A tyrosine on a strand of a bacterial cold-shock protein marks this binding site, sharing an aromatic face with a tryptophan and two phenylalanines, with lysines close by. The binder is a nanobody. All structures and binding outcomes here are computer predictions, not measurements.

Target: MIGTVKWYNQTKGYGFIAPDGGGADVFVHNSALKAAGLVTLSEGERVSFEIVTSKTGKLEASNLSLPS

Starting nanobody: QVQLVESGGGSVQAGGSLRLSCVASGDISSVFEYGWFRQAPGKEREGVAALIPAYESTYYADSVKGRFTVSLDNAKNTVYLQMNSLKPEDTALYYCAATATPHPEEMKPEYYAYWGQGTQVTVSA

Folding the sequences together gives this model.
């Protein structure tokens, strides 16, 4: 799915993505950035991602990619 | 509403260790982030460590990174701050705080709706 980065804080190691289709903002952890070869994300940046379930049963972003 | 009660403060020599506890009660399922703050006399309250229970994510102020560890015991609804290698400059009143709302900035007190009473930590040279 596609969304827009609402915010990401590199010191906190997490942020949120607003999905294009609406609904709740999606948590994104720095581990997902590392898996995609990214260090940080910028507010307003467009991202492709998948929603997966965390160890605690909460939804989070994975499989990130950016249009080049 | 969330109630927070800190304990574990005390006096210790430089290089020593203390573990603070913060027992959370009430609507704790609504908590997004717990934070530990401290305030020394004549200084502004500053963030020390934070923990996001739902994602088991933690982050720290640079001044304590590598020395302090925040953790959560879900069975006891208790947030801990393990403080090692304590220095006199760590002397402060330590507060536990909680917020239900994610926020873009690092441990700003104004983002936290719920606060404990504080527990005093004193580190002598």
């Amino acid at each position: 799915m596609i969304g827009t980065v609402k915010w990401y804080n590199q010191t906190k190691g997490y942020g949120f993505i607003a999905p294009d289709g609406g609904g709740a903002d999606v948590f994104v952890h720095n581990s997902a950035l590392k898996a995609a070869g990214l260090v940080t994300l910028s507010e307003g940046e467009r991202v492709s991602f998948e929603i997966v379930t965390s160890k605690t049963g909460k939804l989070e972003a994975s499989n990130l990619s950016l249009p080049s | 509403q969330v109630q927070l009660v800190e304990s574990g403060g005390g006096s210790v020599q430089a290089g020593g260790s203390l573990r603070l506890s913060c027992v959370a009660s009430g609507d704790i399922s609504s908590v997004f982030e717990y934070g530990w703050f401290r305030q020394a006399p004549g200084k502004e309250r500053e963030g020390v460590a934070a923990l996001i229970p739902a994602y088991e994510s933690t982050y720290y102020a640079d001044s304590v990174k590598g020395r302090f560890t925040v953790s959560l015991d879900n069975a006891k609804n208790t947030v801990y701050l393990q403080m090692n290698s304590l220095k006199p400059e760590d002397t402060a009143l330590y507060y536990c705080a909680a917020t239900a709302t994610p926020h873009p900035e690092e441990m700003k007190p104004e983002y936290y709706a719920y606060w404990g009473q504080g527990t005093q930590v004193t580190v002598s040279a």

At the start, the nanobody's CDR1 loop meets that tyrosine, target Y14, along with F16. CDR2 stretches from target K12 to F27 and K58, and CDR3 covers target W7, N9, T11, K12 and F16. Each candidate is built on the best design so far and compared with it.

What happens when the nanobody takes I52G, Y55G and P104V together?

Result: The set is predicted to weaken binding greatly. Originally, binder I52 rests on target Y14, binder P104 on target W7, and binder Y55 against target F27, S54, K58 and E60. The candidate has no reliable pose. The glycines probably remove packing and loosen CDR2, though no single change can be blamed.

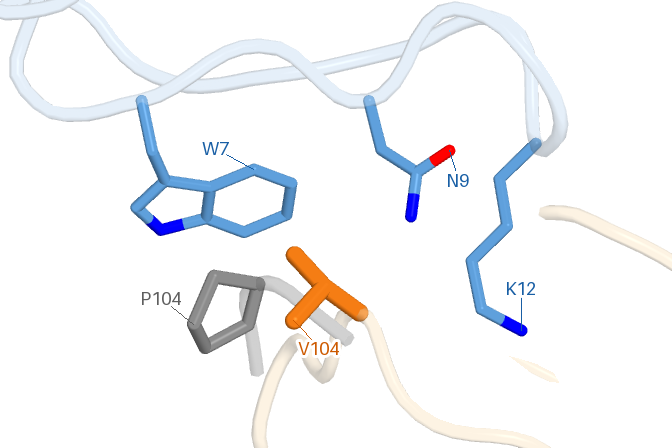
P104V near target W7, N9 and K12, with the old side chain gray, the new one orange and target residues blue. Throughout, dashed lines are the polar contacts of just the one model drawn; the discussion ignores those that don't recur across predictions.

How do E33P, Y55V and E105N fare together?

Result: Predicted binding weakens sharply. Beforehand, binder E33 hydrogen-bonds to target Y14, and the backbone of binder E105 to target K12. Proline lacks glutamate's polar tip and valine lacks tyrosine's ring, either of which may explain why the candidate cannot be placed with confidence.

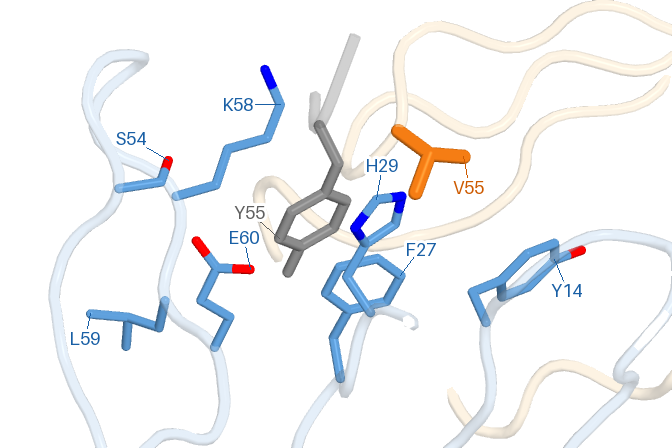
Y55V beside target F27, S54, K58 and E60.

What do I52V, Y55P and E56Y do in CDR2?

Result: They are predicted to weaken binding. Binder V52 still meets target Y14, but the pose shifts, and binder P55 lies against target F27 and H29, no longer reaching K58. Binder Y56 loses its hold on target T56, as does binder A54 on target T56 and K58. New contacts elsewhere apparently fail to compensate.

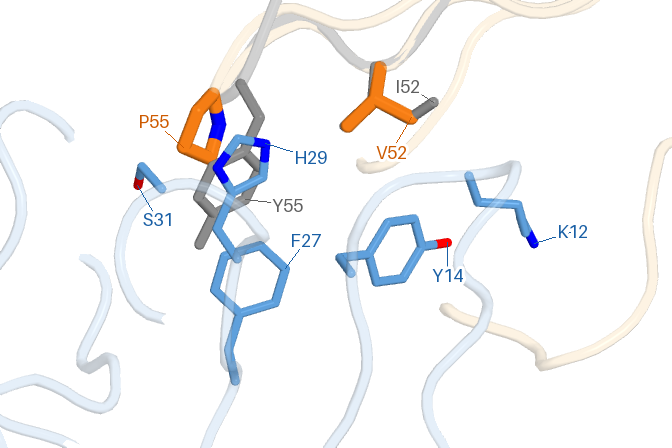
Y55P and I52V near target Y14, F27 and H29, with the old binder laid onto the new pose.

What about Y55W alone?

Result: Predicted binding is about the same, and the change is not kept. Like tyrosine, tryptophan lies against target F27, K58 and E60 and hydrogen-bonds to the backbone of target L59, although it misses target S54. Either aromatic hydrogen-bond donor seems to suit this spot.

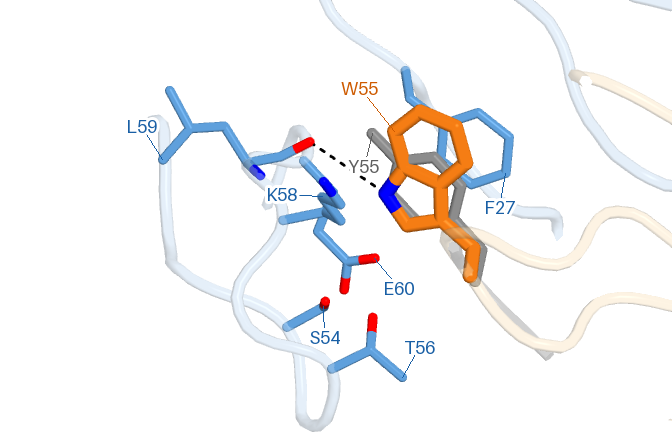
Y55W among target F27, S54, K58, L59 and E60.

How does P104M, in CDR3, compare?

Result: It leaves predicted binding essentially unchanged and is set aside. Methionine preserves both the packing against target W7 and the backbone hydrogen bond to target N9, suggesting that another nonpolar side chain can stand in for proline.

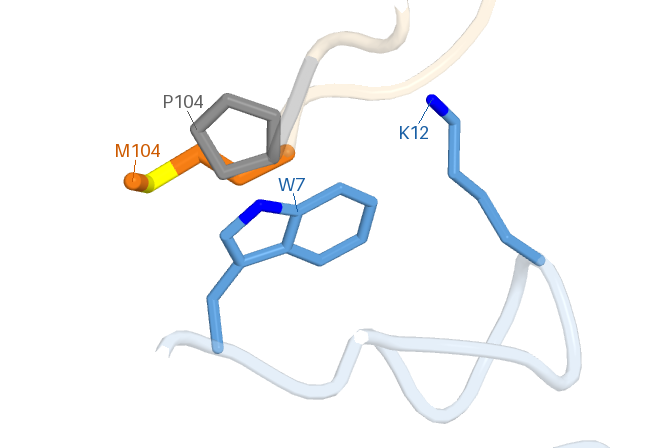
P104M beside target W7 and K12.

What follows from Y59F, in the binder's CDR2?

Result: This change is predicted to weaken binding. Both rings lean on target K12, so the contacts do not explain the loss. The tyrosine hydroxyl, the only chemical difference, appears to matter.

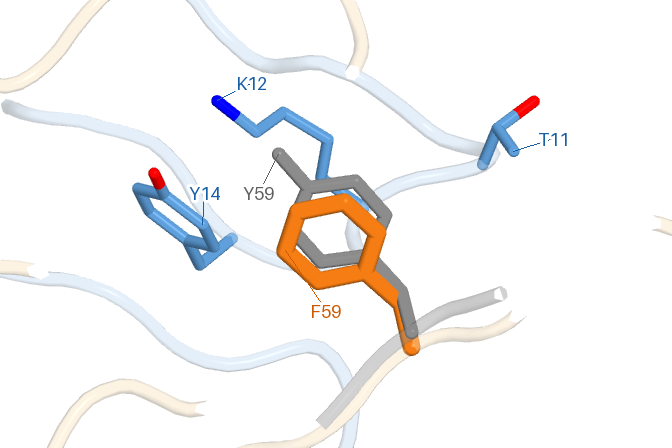
Y59F near target T11, K12 and Y14.

And Y59Q at the same position?

Result: Glutamine is also expected to weaken binding. No dependable pose emerges. A flexible amide probably cannot replace the flat surface that tyrosine offers to the long side chain of target K12.

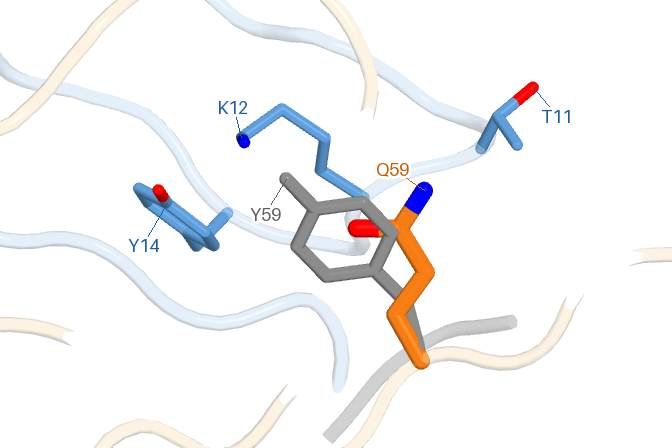
Y59Q near target T11, K12 and Y14.

How does CDR3 respond to P102L, H103W and E106Q?

Result: Binding is predicted to weaken severely. In the starting design, binder P102 touches target F16, while binder H103 and E106 hydrogen-bond to target K12 and T11, respectively. Added bulk may disturb this fit, but with no trustworthy pose and several changes at once, the cause stays open.

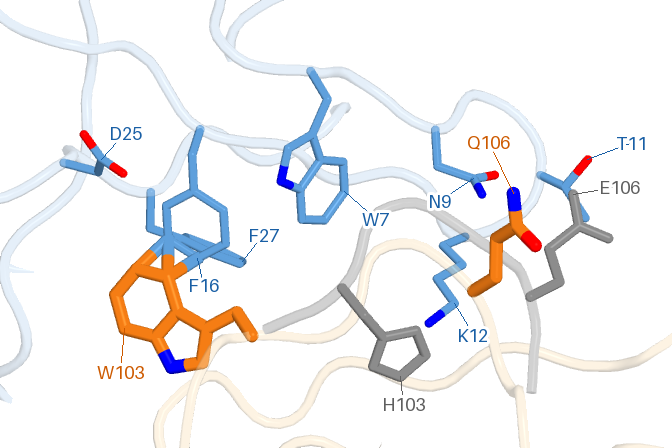
E106Q and H103W near target W7, N9, T11 and K12.

What comes of combining E33L, A54N and Y59D?

Result: The combination is predicted to weaken binding by a wide margin. Its pose is uncertain. Leucine cannot keep the hydrogen bond to target Y14, asparagine may crowd alanine's place by target T56 and K58, and aspartate removes the ring beside target K12. Any of these could contribute.

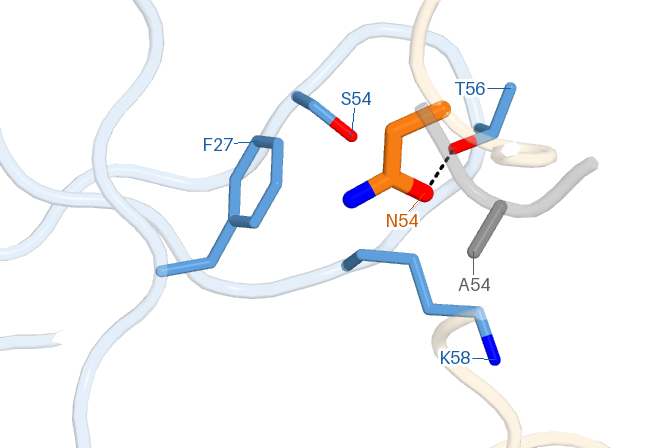
A54N near target S54, T56 and K58.

What comes of combining I52L, Y55W and E106N?

Result: The combination is predicted to strengthen binding and becomes the best design so far. Binder L52 reaches target F27 as well as Y14, and binder W55 holds on to target F27, K58 and the L59 backbone. Binder N106 hydrogen-bonds to target N9, where glutamate bonded to T11, and binder Y59 gains contact with target Y14. Since Y55W alone was neutral, the gain plausibly involves one or both of the other changes.

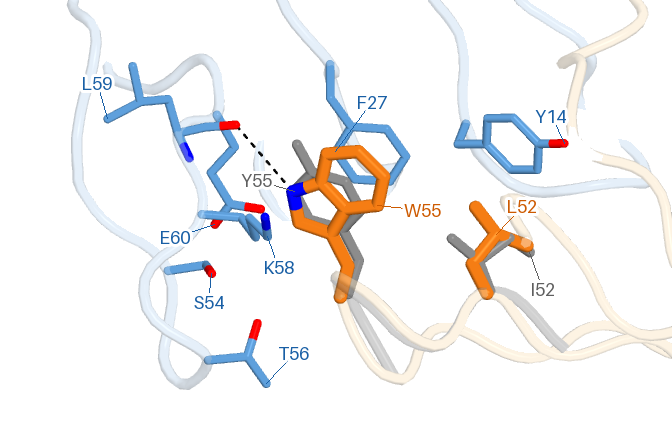
Y55W and I52L among target Y14, F27, K58 and L59.

With those changes carried forward, what does Y59R do?

Result: Predicted binding weakens greatly. Arginine still touches target K12 but loses target Y14, and it brings a positive charge close to the lysine's own. Repulsion is a likely contributor. Elsewhere, binder W55 and N106 lose their hydrogen bonds, and binder E56 parts from target T56.

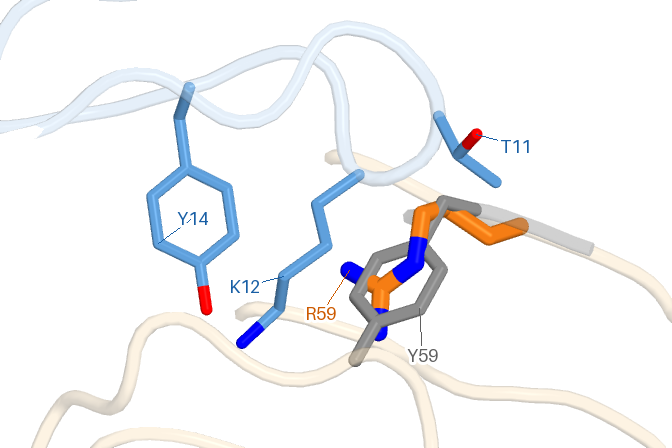
Y59R near target T11, K12 and Y14.

What is the effect of H103Y, in CDR3?

Result: It is predicted to strengthen binding and is kept. The backbone hydrogen bond to target K12 persists, and the larger ring now also lies against that lysine. This added packing may outweigh the contact that binder N106 loses with target T11.

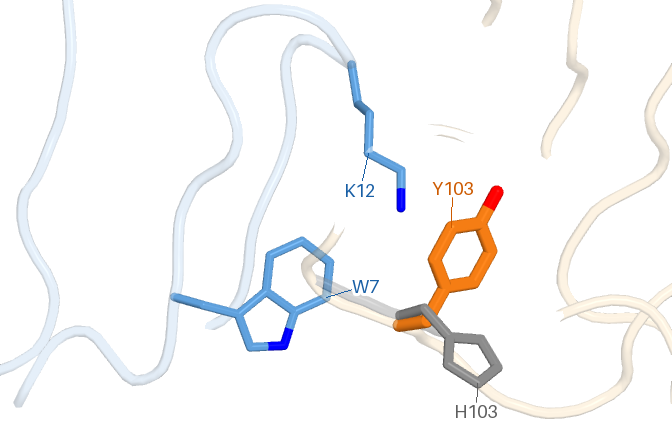
H103Y beside target W7 and K12.

How does F32N, in CDR1, fare?

Result: A large weakening of binding is predicted. Binder F32 sits against target Y14 and F16, whereas the asparagine candidate finds no reliable pose. A small polar amide is probably a poor partner for these aromatic rings.

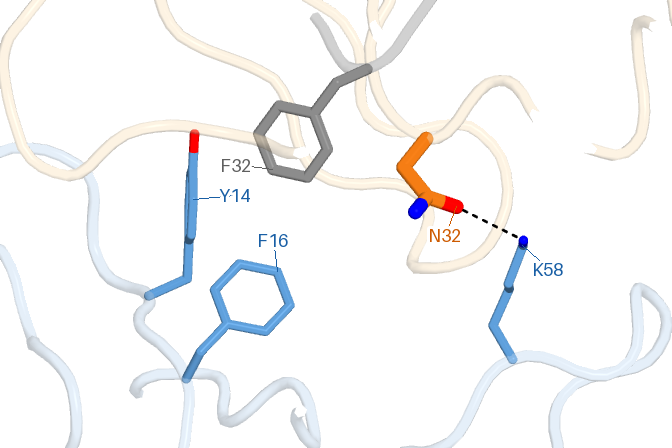
F32N near target Y14, F16 and K58.

What happens with S57G, in CDR2?

Result: Glycine is predicted to weaken binding drastically. Serine hydrogen-bonds to target H29 in the best design so far, while glycine makes no lasting contact. Both the lost bond and a more flexible backbone may be responsible.

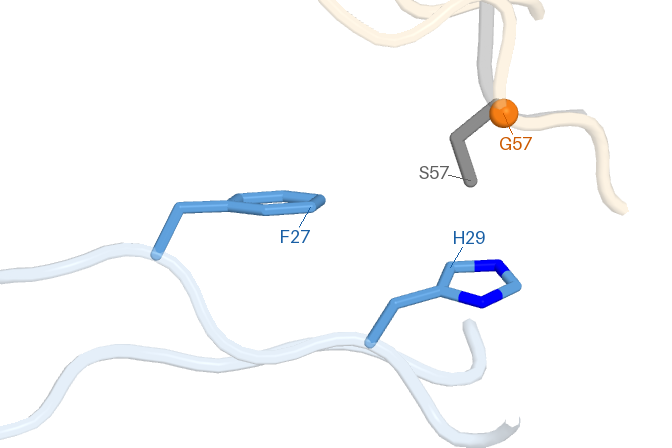
S57G beside target F27 and H29.

What happens with S57F?

Result: Phenylalanine is predicted to strengthen binding, and the change is carried forward. It trades the hydrogen bond for packing across target G13, Y14, F27, H29 and N30. Binder W55 gains target F16, while binder P102 leaves it and binder Y103 stops packing against target K12. Broad cover of the aromatic face seems worth these losses.

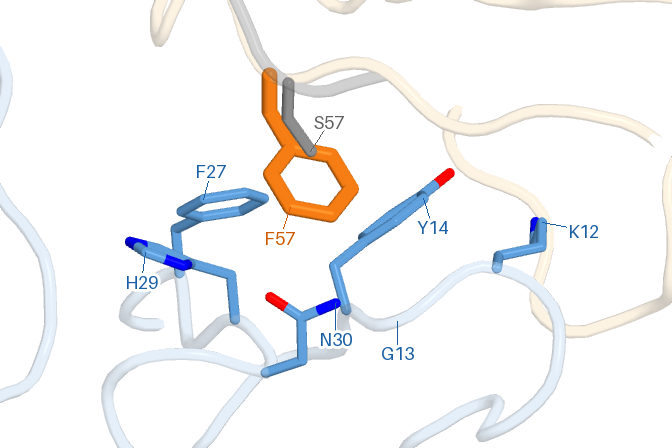
S57F among target G13, Y14, F27, H29 and N30.

How does F57L compare?

Result: Predicted binding weakens, so phenylalanine stays. Leucine retains target Y14, F27 and H29 but falls short of G13 and N30, and the contact shifts at binder W55, P102 and Y103 reverse. Being nonpolar appears insufficient to match the reach and flatness of the ring.

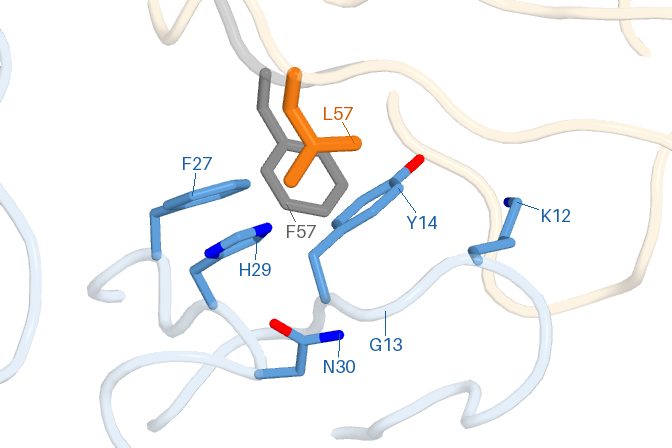
F57L among target G13, Y14, F27, H29 and N30.

The best design overall carries I52L, Y55W, S57F, H103Y and E106N. Its interface is modelled with confidence, and it is predicted to bind far more strongly than the starting nanobody.

Final nanobody: QVQLVESGGGSVQAGGSLRLSCVASGDISSVFEYGWFRQAPGKEREGVAALLPAWEFTYYADSVKGRFTVSLDNAKNTVYLQMNSLKPEDTALYYCAATATPYPENMKPEYYAYWGQGTQVTVSA

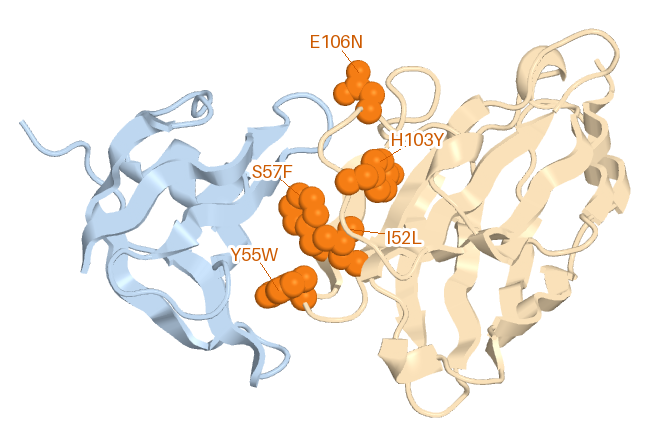
The whole final complex, with the target pale blue, the binder pale orange and side chains that differ from the start as orange spheres.

Against this target, the predictions favor covering the aromatic face with large, mostly nonpolar side chains. Binder F32, L52 and F57 surround target Y14, extending to F16, F27 and H29. Binder position 55 suits tryptophan or tyrosine, which can rest on target F27 and K58 while bonding to the L59 backbone. Beside target K12, tyrosine is preferred at binder positions 59 and 103, and binder position 104 accepts proline or methionine against target W7.

The favored design also keeps hydrogen bonds from binder E33 to target Y14, from binder N106 to target N9, and from the binder's backbone to target N9, K12 and T56, though their separate contributions are untested. The predictions argue against a positive charge next to target K12, a small polar residue at binder position 32, glycine at binder position 57, and sets of changes that strip the ring from binder position 55.